The target is a TIGR03668 family PPOX class F420-dependent oxidoreductase from Minwuia, or possibly one domain of it.

Target sequence: MISKEEREFVLRRPLGHLGTADAGAAPHVMPVCFALEAAEIFIPIDEKPKGGDIRRLKRLRNIADNPRVCLMVDRYDPDWSGLGWVMLRGAAAIWERAADRAGAIELLRARYVQYQSMDLETRPLIVIRVDNVSSWGDLSR

The binder is a nanobody of 115 residues, which started as: EVQLVESGGGLVQAGESLRLSCAASGSISDFVAVGWYRQPPGKQREGVAAIVNDVIINYAESVKGRFAISKANAKNTVYLQMNSLRPEDTAVYYCKVIRRGTAYWGQGTQVTVSS

Predicted starting complex, target first:
């Protein structure tokens, strides 16, 4: 489970790095905005894909082939006693039904004001059910 | 199942302050997000302030430095302190909470700021 200290460290940071891989274990990492409730992470699709086909996004294709994912949140500090990170691992699903996504979209808009003017309702949502957490360093800030 | 009642609105002059309250029927510690929205005359409802996961506090750019959101868990109440009010702050103000994937709204309280 995510400890209180790990949860707060993650929540203080508006950006995480989502790791996915295809069936052949080819990795893909990209920065994402996210919301967190209990043990679930909600990651929106907030970019327009080239060619207009959202299914061509690598992270969505990877999750369809391999649901094991990782979200890394970290802090770099030139004083290395201030380094820290939290790694959240779990199984990802792609939610496409509007009723399933409605509450997560509301939470994302509460967290990121920029999403209040974006059309998230017509796009799938990545949901990670966290089943493993590891961390290191100074998580107090 | 969650009922929200806003209070504290009214008519004030520009530069004055108001404090809005939102009383919730249930423990507000169970809400993953609490916040305030407003609907100016003839415009769409817009977000004003939110507390998310008890850690993140967001404000609309137009109210930063003038408005402050807070909550008192023991009183099941969310507050919005509105200082240095301007005519463009005139709107119906709504309390909103999110619990277990569901958003709940209050019925709103009118704030009118005269120049």
């Amino acid at each position: 489970m995510i400890s209180k200290e790990e949860r707060e460290f993650v929540l203080r940071r508006p950006l995480g790095h989502l790791g996915t891989a295809d069936a052949g274990a080819a990795p893909h990492v990209m920065p994402v905005c996210f919301a967190l409730e209990a043990a679930e992470i909600f990651i929106p699709i907030d970019e327009k894909p080239k060619g207009g086909d959202i299914r061509r996004l690598k992270r969505l294709r990877n999750i369809a082939d391999n649901p094991r994912v990782c979200l890394m949140v970290d802090r770099y500090d030139p004083d290395w006693s201030g380094l820290g990170w939290v790694m959240l691992r779990g199984a990802a699903a792609i939610w496409e039904r509007a009723a399933d996504r409605a509450g997560a979209i509301e939470l994302l808009r509460a967290r990121y004001v920029q999403y209040q003017s974006m059309d998230l309702e017509t796009r799938p949502l990545i949901v990670i059910r966290v089943d493993n957490v590891s961390s290191w360093g100074d998580l107090s800030r | 199942e969650v009922q929200l009642v806003e209070s504290g609105g009214g008519l004030v002059q520009a530069g004055e302050s108001l404090r809005l309250s939102c009383a919730a029927s249930g423990s507000i510690s169970d809400f993953v997000a609490v916040g305030w929205y407003r609907q100016p005359p003839g415009k769409q409802r817009e977000g004003v302030a939110a507390i998310v996961n008890d850690v993140i506090i967001n404000y609309a750019e137009s109210v930063k430095g003038r408005f402050a959101i807070s909550k008192a868990n023991a009183k099941n109440t969310v507050y919005l302190q509105m200082n240095s009010l301007r005519p463009e702050d005139t709107a119906v103000y709504y309390c909103k909470v999110i619990r277990r994937g569901t958003a709940y709204w209050g019925q709103g309280t009118q704030v009118t700021v005269s120049s």

The site is mostly helical. One target helix carries Leu11 and Arg12, a strand supplies Leu36 and Glu37, and a largely helical stretch runs from Ala102 to Gln116. Numbering is sequential along each chain and follows no antibody scheme.

At the start, the binder's CDR2 lay across target Leu11, Ala110 and Arg111, CDR1 met Glu37 and Leu107, and CDR3 reached Glu37 and Glu106. Each variant was made from the running best and compared with it. All structures and outcomes here were computed rather than measured, and real binding may differ.

## Variant 1: N53W/N58I

In CDR2, binder Asn53 rested on target Leu11 and hydrogen-bonded to the backbone of Leu36, while binder Asn58 bonded to the target backbone at Ala110 and Arg111. Against the target, N53W/N58I showed a large loss in predicted affinity and was dropped. No reliable pose emerged. Tryptophan is much bulkier than asparagine and isoleucine's side chain cannot hydrogen-bond, so lost backbone recognition is a plausible cause.

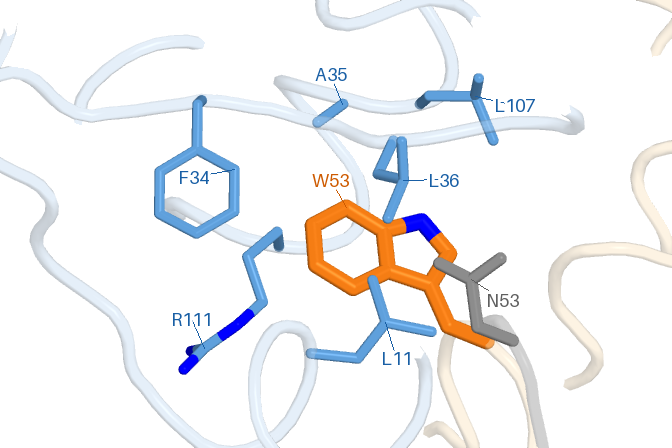
N53W near target Leu11 and Leu36, with the old side chain gray, the new one orange and target residues blue. These views use one predicted model apiece and draw its polar contacts as dashes; the text goes by what most predictions agree on, which may be fewer bonds.

## Variant 2: K96R/T102R

In CDR3, binder Lys96 formed a salt bridge with target Glu106, and binder Thr102 had no lasting contact. K96R/T102R was predicted to make the nanobody bind better, and it became the running best. Arg96 kept the bridge, Arg102 grazed target Gly103, and binder Gly101 gained a backbone-to-backbone hydrogen bond with that glycine. The loop may have settled more favorably, though neither mutation can be credited alone.

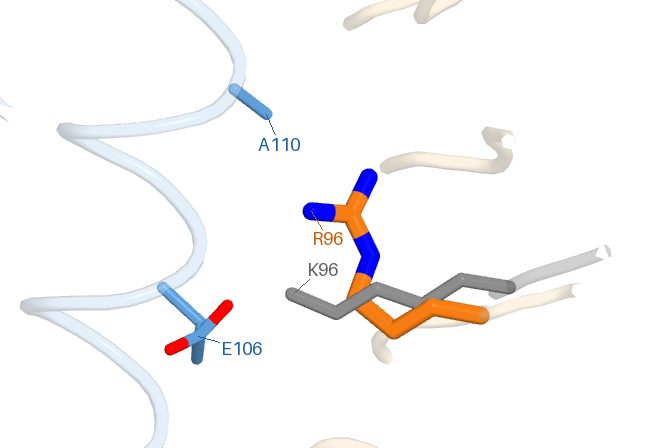
K96R beside target Glu106 and Ala110.

## Variant 3: G101S

Consider next G101S, which added a small polar side chain where the CDR3 backbone bonded to target Gly103. Predicted binding stayed about the same, so glycine was retained. Ser101 lay against Gly103 and hydrogen-bonded to target Glu37 through both backbone and side chain. These contacts may only have compensated for the bond they replaced.

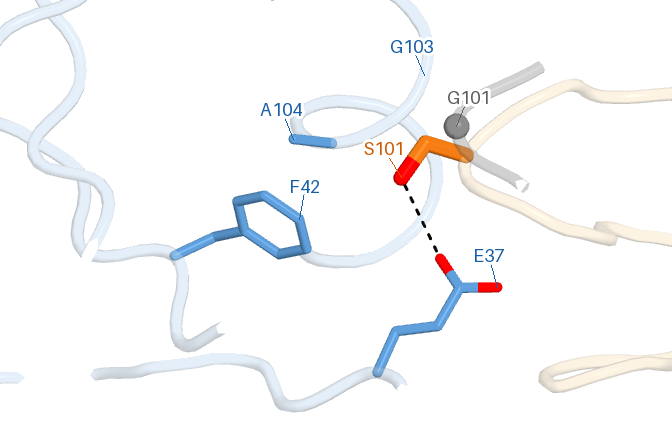
G101S near target Glu37 and Gly103.

## Variant 4: V55I

In the running best, CDR2 residue Val55 touched target Leu11. Following V55I, predicted binding was enhanced, and the mutation was carried forward. Ile55 kept Leu11 and also reached target Glu8, about one helical turn away, while binder Gly101 gained a backbone hydrogen bond to target Glu37. The extra carbon probably covered more of the helix while preserving valine's branched, nonpolar character.

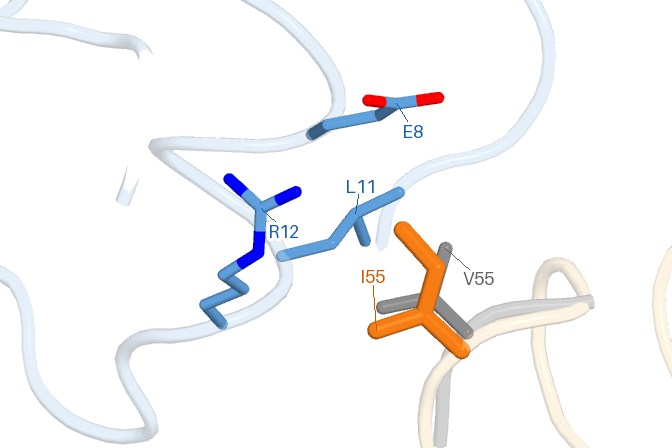
V55I beside target Glu8, Leu11 and Arg12.

## Variant 5: I56P

The next binder residue, Ile56, sat against target Leu11 and Arg111. Variant I56P brought a large loss in computed affinity and was set aside. Its placement on the target was uncertain. Proline restricts the backbone and lacks isoleucine's reach, so it may have both distorted CDR2 and removed nonpolar contact.

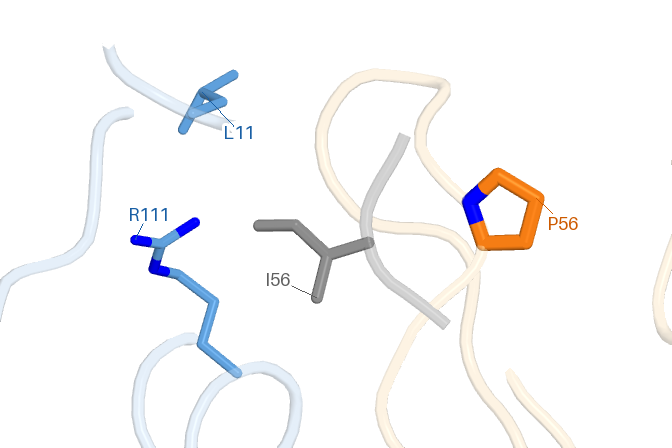
I56P near target Leu11 and Arg111.

## Variant 6: V52I/Y59F

In CDR2, Val52 leaned on target Ala110 and Arg111, and binder Tyr59 brushed target Val113. V52I/Y59F made the nanobody bind worse in the prediction and was not kept. Ile52 held only Ala110, and Phe59 made no consistent contact. Position 52 may have had little room for another carbon, although the missing tyrosine hydroxyl could also have mattered.

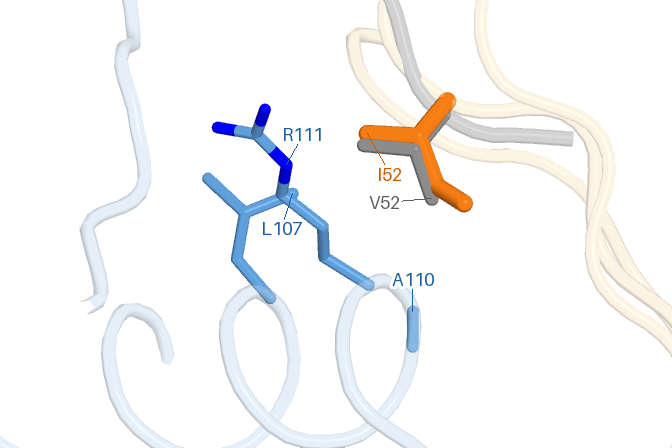
V52I beside target Leu107, Ala110 and Arg111.

## Variant 7: V32E/A50I

Now take V32E/A50I. CDR1 residue Val32 contacted target Glu37 and Leu107, and CDR2 residue Ala50 contacted target Ala110. The pair hurt predicted binding badly and was discarded, with no dependable complex to inspect. A carboxylate beside Glu37 would invite repulsion, and isoleucine may have overfilled the space that held alanine.

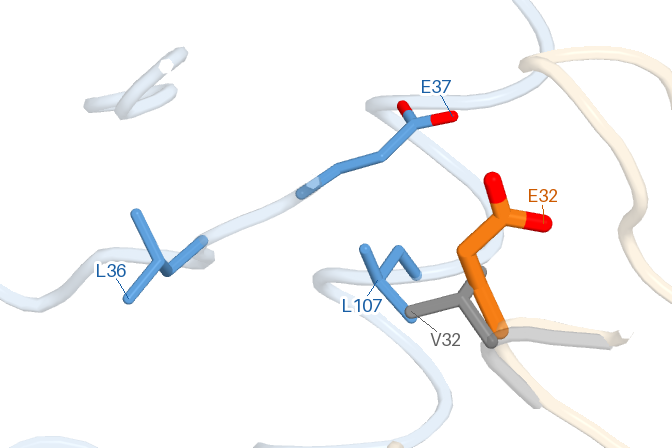
V32E near target Leu36, Glu37 and Leu107.

## Variant 8: V32N/G101H

Here a neutral amide replaced binder Val32 against target Glu37 and Leu107, and histidine replaced binder Gly101, whose backbone bonded to Glu37. Following V32N/G101H, modelled binding was greatly reduced, and the running best stood. The nanobody found no clear pose. Asparagine may have been a poor partner for Leu107, or histidine may have crowded CDR3.

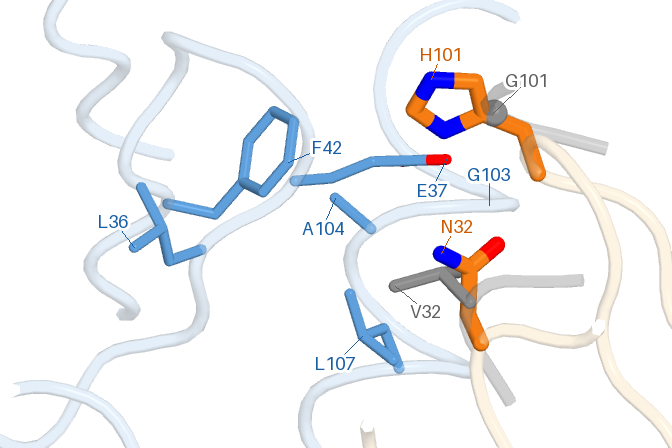
V32N and G101H among target Glu37, Gly103 and Leu107.

## Variant 9: R96K/I98V

Binder Arg96 paired with target Glu106, while Ile98, also in CDR3, covered target Glu106 and Leu107. Variant R96K/I98V showed a large loss in expected affinity and was rejected. Lys96 still formed the salt bridge, but Val98 only skimmed target Gly103 and Glu106, and binder Gly101 lost its bond to target Glu37. Thinner packing at position 98 is a likely contributor, though the return to lysine may have added to it.

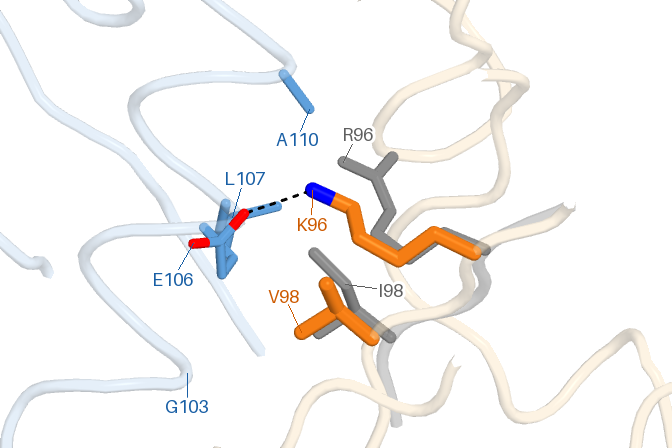
R96K and I98V near target Gly103, Glu106 and Leu107.

## Variant 10: I98Y/R102M

Binder Ile98, on target Glu106 and Leu107, was changed together with binder Arg102, which lightly touched target Gly103. I98Y/R102M was predicted to make the nanobody bind worse and was not adopted. Tyr98 lay on Gly103 and Glu106 but missed Leu107, and Met102 had no stable partner. Binder Asn58 gained contact with target Arg111, while binder Gly101 lost its bond to Glu37. Both replacements of Ile98 gave up Leu107, suggesting that this nonpolar contact was useful.

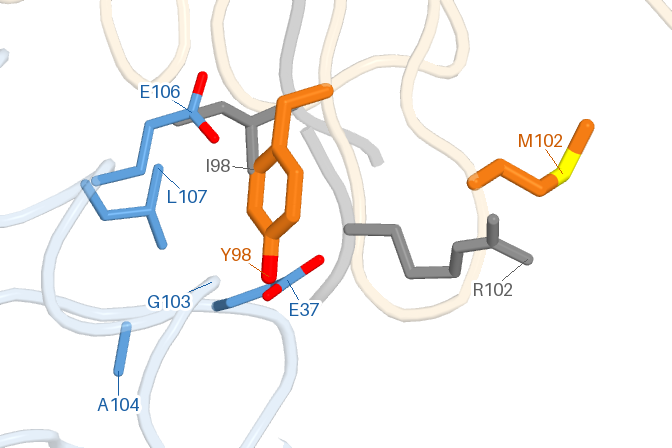
I98Y and R102M near target Gly103, Glu106 and Leu107.

## Variant 11: V32M/A50V

Consider V32M/A50V, which put larger nonpolar side chains at binder Val32, facing target Glu37 and Leu107, and binder Ala50, facing target Ala110. It sharply weakened predicted binding and was dropped. No trustworthy pose was obtained. Since both positions stayed hydrophobic, size or shape at one or both seems the likelier problem.

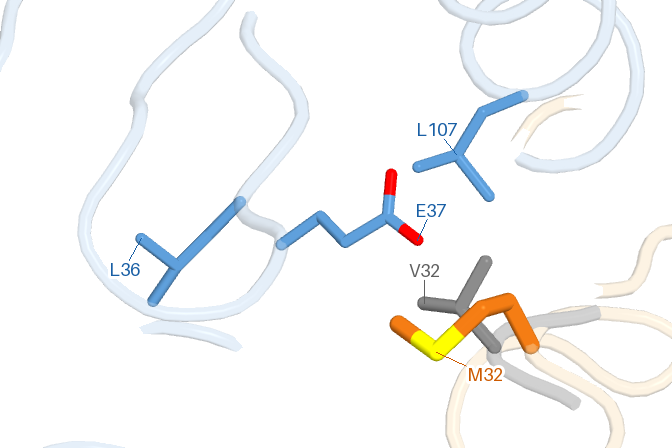
V32M beside target Leu36, Glu37 and Leu107.

## Variant 12: A33I/I56W

CDR1 residue Ala33 just reached target Leu107 and Ala110, and CDR2 residue Ile56 rested on target Leu11 and Arg111. Following A33I/I56W, computed binding fell steeply, leaving the running best unchanged. The complex was too uncertain to interpret. Both mutations added considerable bulk, which may have held the surfaces apart.

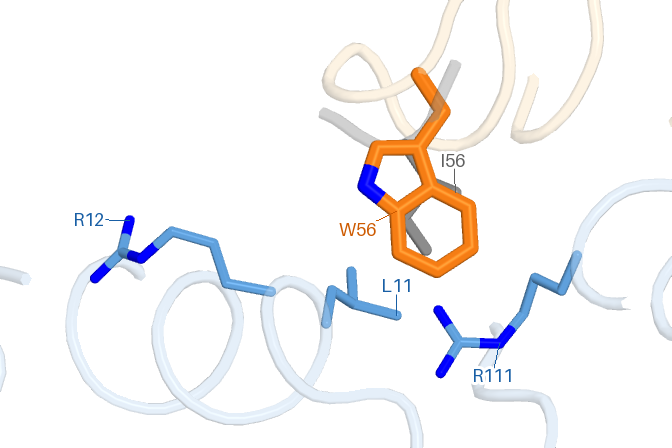
I56W near target Leu11, Arg12 and Arg111.

## Variant 13: V32R/I55A

Binder Val32 adjoined target Glu37 and Leu107, and binder Ile55 spanned target Glu8 and Leu11. Variant V32R/I55A gave a large loss in predicted affinity and was discarded, again without a reliable pose. Arginine could in principle pair with Glu37, but it may have been too long to fit. Alanine would also have surrendered much of Ile55's contact with the helix.

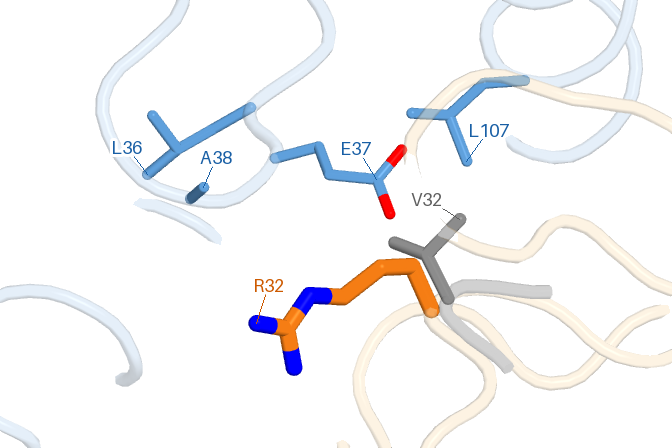
V32R beside target Glu37 and Leu107.

## Variant 14: V52G/N58T

Both CDR2 residues engaged target Ala110 and Arg111, Val52 by packing and Asn58 by hydrogen bonding to their backbone. Asn58 also touched target Val113. V52G/N58T was expected to make the nanobody bind far worse and was not kept. No definite binding arrangement appeared. Glycine probably left a gap, and threonine's shorter side chain may not have reached the target backbone.

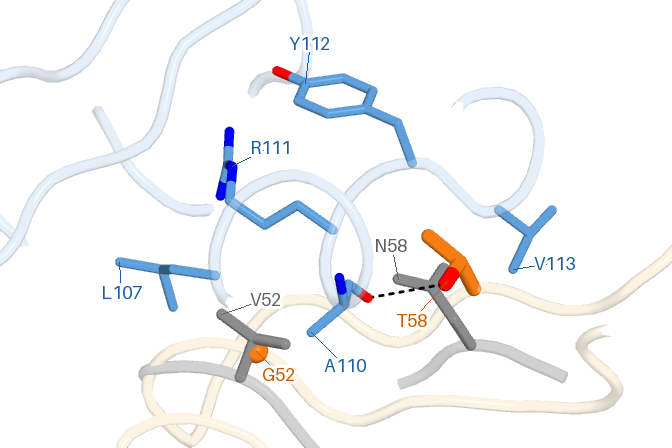
V52G and N58T near target Ala110, Arg111 and Val113.

## Variant 15: Y59R/R100S

Turn to Y59R/R100S. CDR2 residue Tyr59 had marginal contact with target Val113, and CDR3 residue Arg100 bonded through its backbone to target Glu37. The pair greatly impaired modelled binding and was set aside. The pose was unreliable, and the earlier contacts do not explain the loss, since the tyrosine was peripheral and serine offers the same backbone groups as arginine.

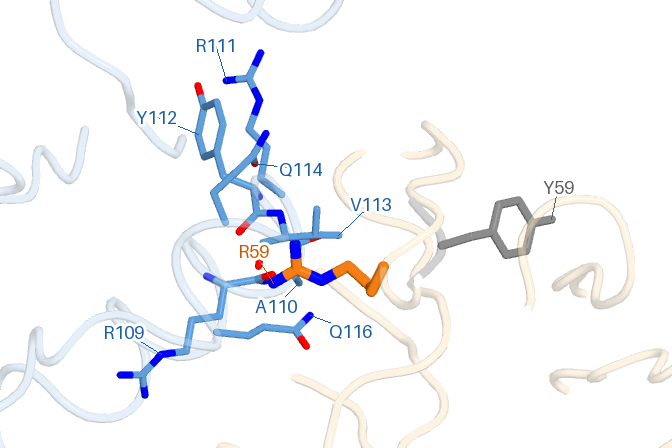
Y59R, laid onto the earlier design's pose, near target Val113 and Gln116.

## Variant 16: R96H/R100Y

This variant replaced binder Arg96, salt-bridged to target Glu106, and binder Arg100, whose backbone bonded to target Glu37. Following R96H/R100Y, predicted binding was essentially unaltered, and the running best was retained. His96 lay against Glu106 without a salt bridge, and Tyr100 kept the backbone bond. The bridge therefore seemed dispensable, unless tyrosine offset its loss.

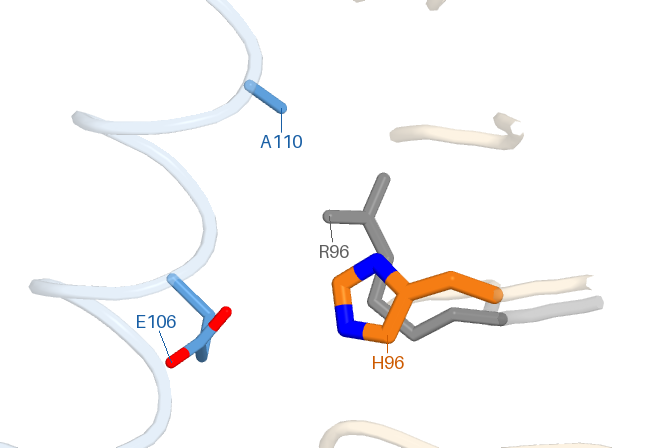
R96H beside target Glu106 and Ala110.

## Variant 17: V32H/A33F

In CDR1, Val32 sat against target Glu37 and Leu107, and its neighbor Ala33 grazed target Leu107 and Ala110. Variant V32H/A33F produced a large loss in computed affinity and was rejected. It could not be placed with confidence. Adjacent rings were probably too bulky where small side chains had faced the target.

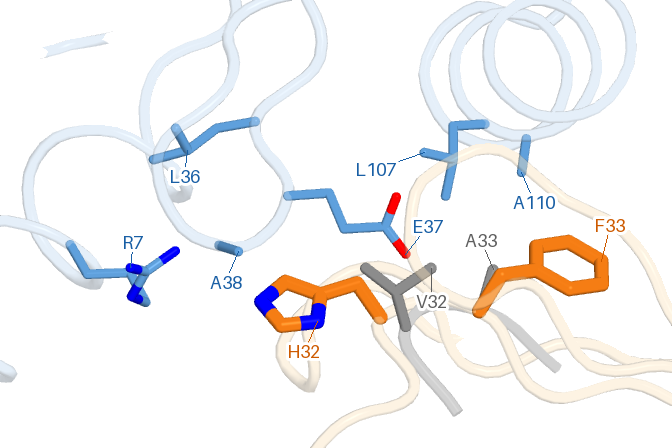
V32H and A33F near target Glu37, Leu107 and Ala110.

## Variant 18: R100G/A103V

In CDR3, the backbone of Arg100 bonded to target Glu37, and binder Ala103 touched target Glu106. R100G/A103V was predicted to make the nanobody bind better, and it became the running best. Gly100 preserved the backbone bond and Val103 stayed on Glu106. Binder framework residue Tyr37 gained contact with Glu106, while binder Gly101 lost its bond to target Glu37. Valine may have improved packing around Glu106, or glycine may have relaxed the loop, but neither was tested alone.

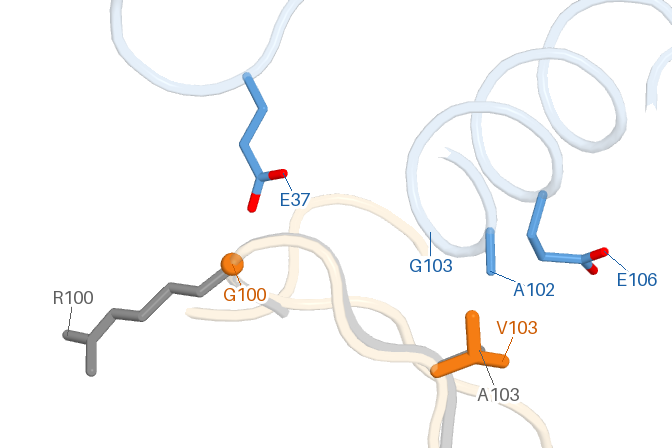
R100G and A103V near target Glu37 and Glu106.

## The final design and the target's preferences

The best design overall carried V55I/K96R/R100G/T102R/A103V. It was predicted to bind far better than the start, with a confidently modelled interface.

Final sequence: EVQLVESGGGLVQAGESLRLSCAASGSISDFVAVGWYRQPPGKQREGVAAIVNDIIINYAESVKGRFAISKANAKNTVYLQMNSLRPEDTAVYYCRVIRGGRVYWGQGTQVTVSS

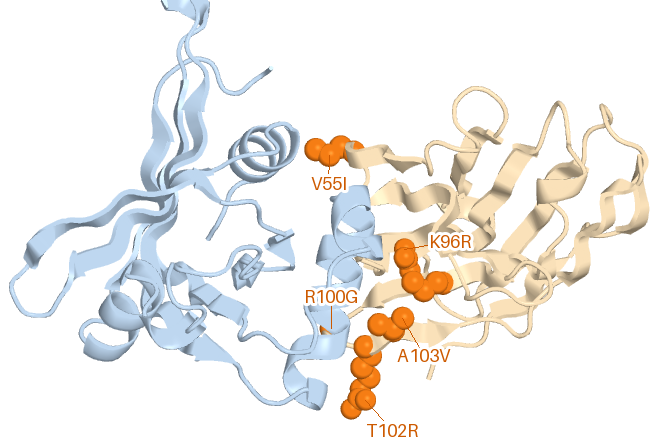
The whole final complex, with the target pale blue, the binder pale orange and side chains that differ from the start as orange spheres.

The predictions favored closely fitted aliphatic side chains: binder Val32 and Ile98 on target Leu107, binder Ala50 and Val52 on target Ala110, and binder Ile55 and Ile56 on target Leu11. V55I was the only gain traced to a single mutation.

The favored polar contacts relied heavily on backbone atoms. Binder Asn53 and Asn58 offered short amides to the target backbone, while the binder backbone at Gly47 and Gly100 bonded to target Gln116 and Glu37, respectively. Position 100 made its bond as arginine, tyrosine or glycine. Target Glu106 was surrounded by binder Arg96, Ile98, Val103 and a hydrogen-bonding Tyr37, although the salt bridge itself did not appear essential.

The predictions argued against proline at binder position 56 and against larger or polar replacements for Val32. They also disfavored added bulk at 33, 50, 52 or 56, trimming Val52 or Ile55, and replacing Asn53, Asn58, Tyr59 or Ile98. Apart from the proline, these cautions came from paired mutations, so each is less certain for any one position.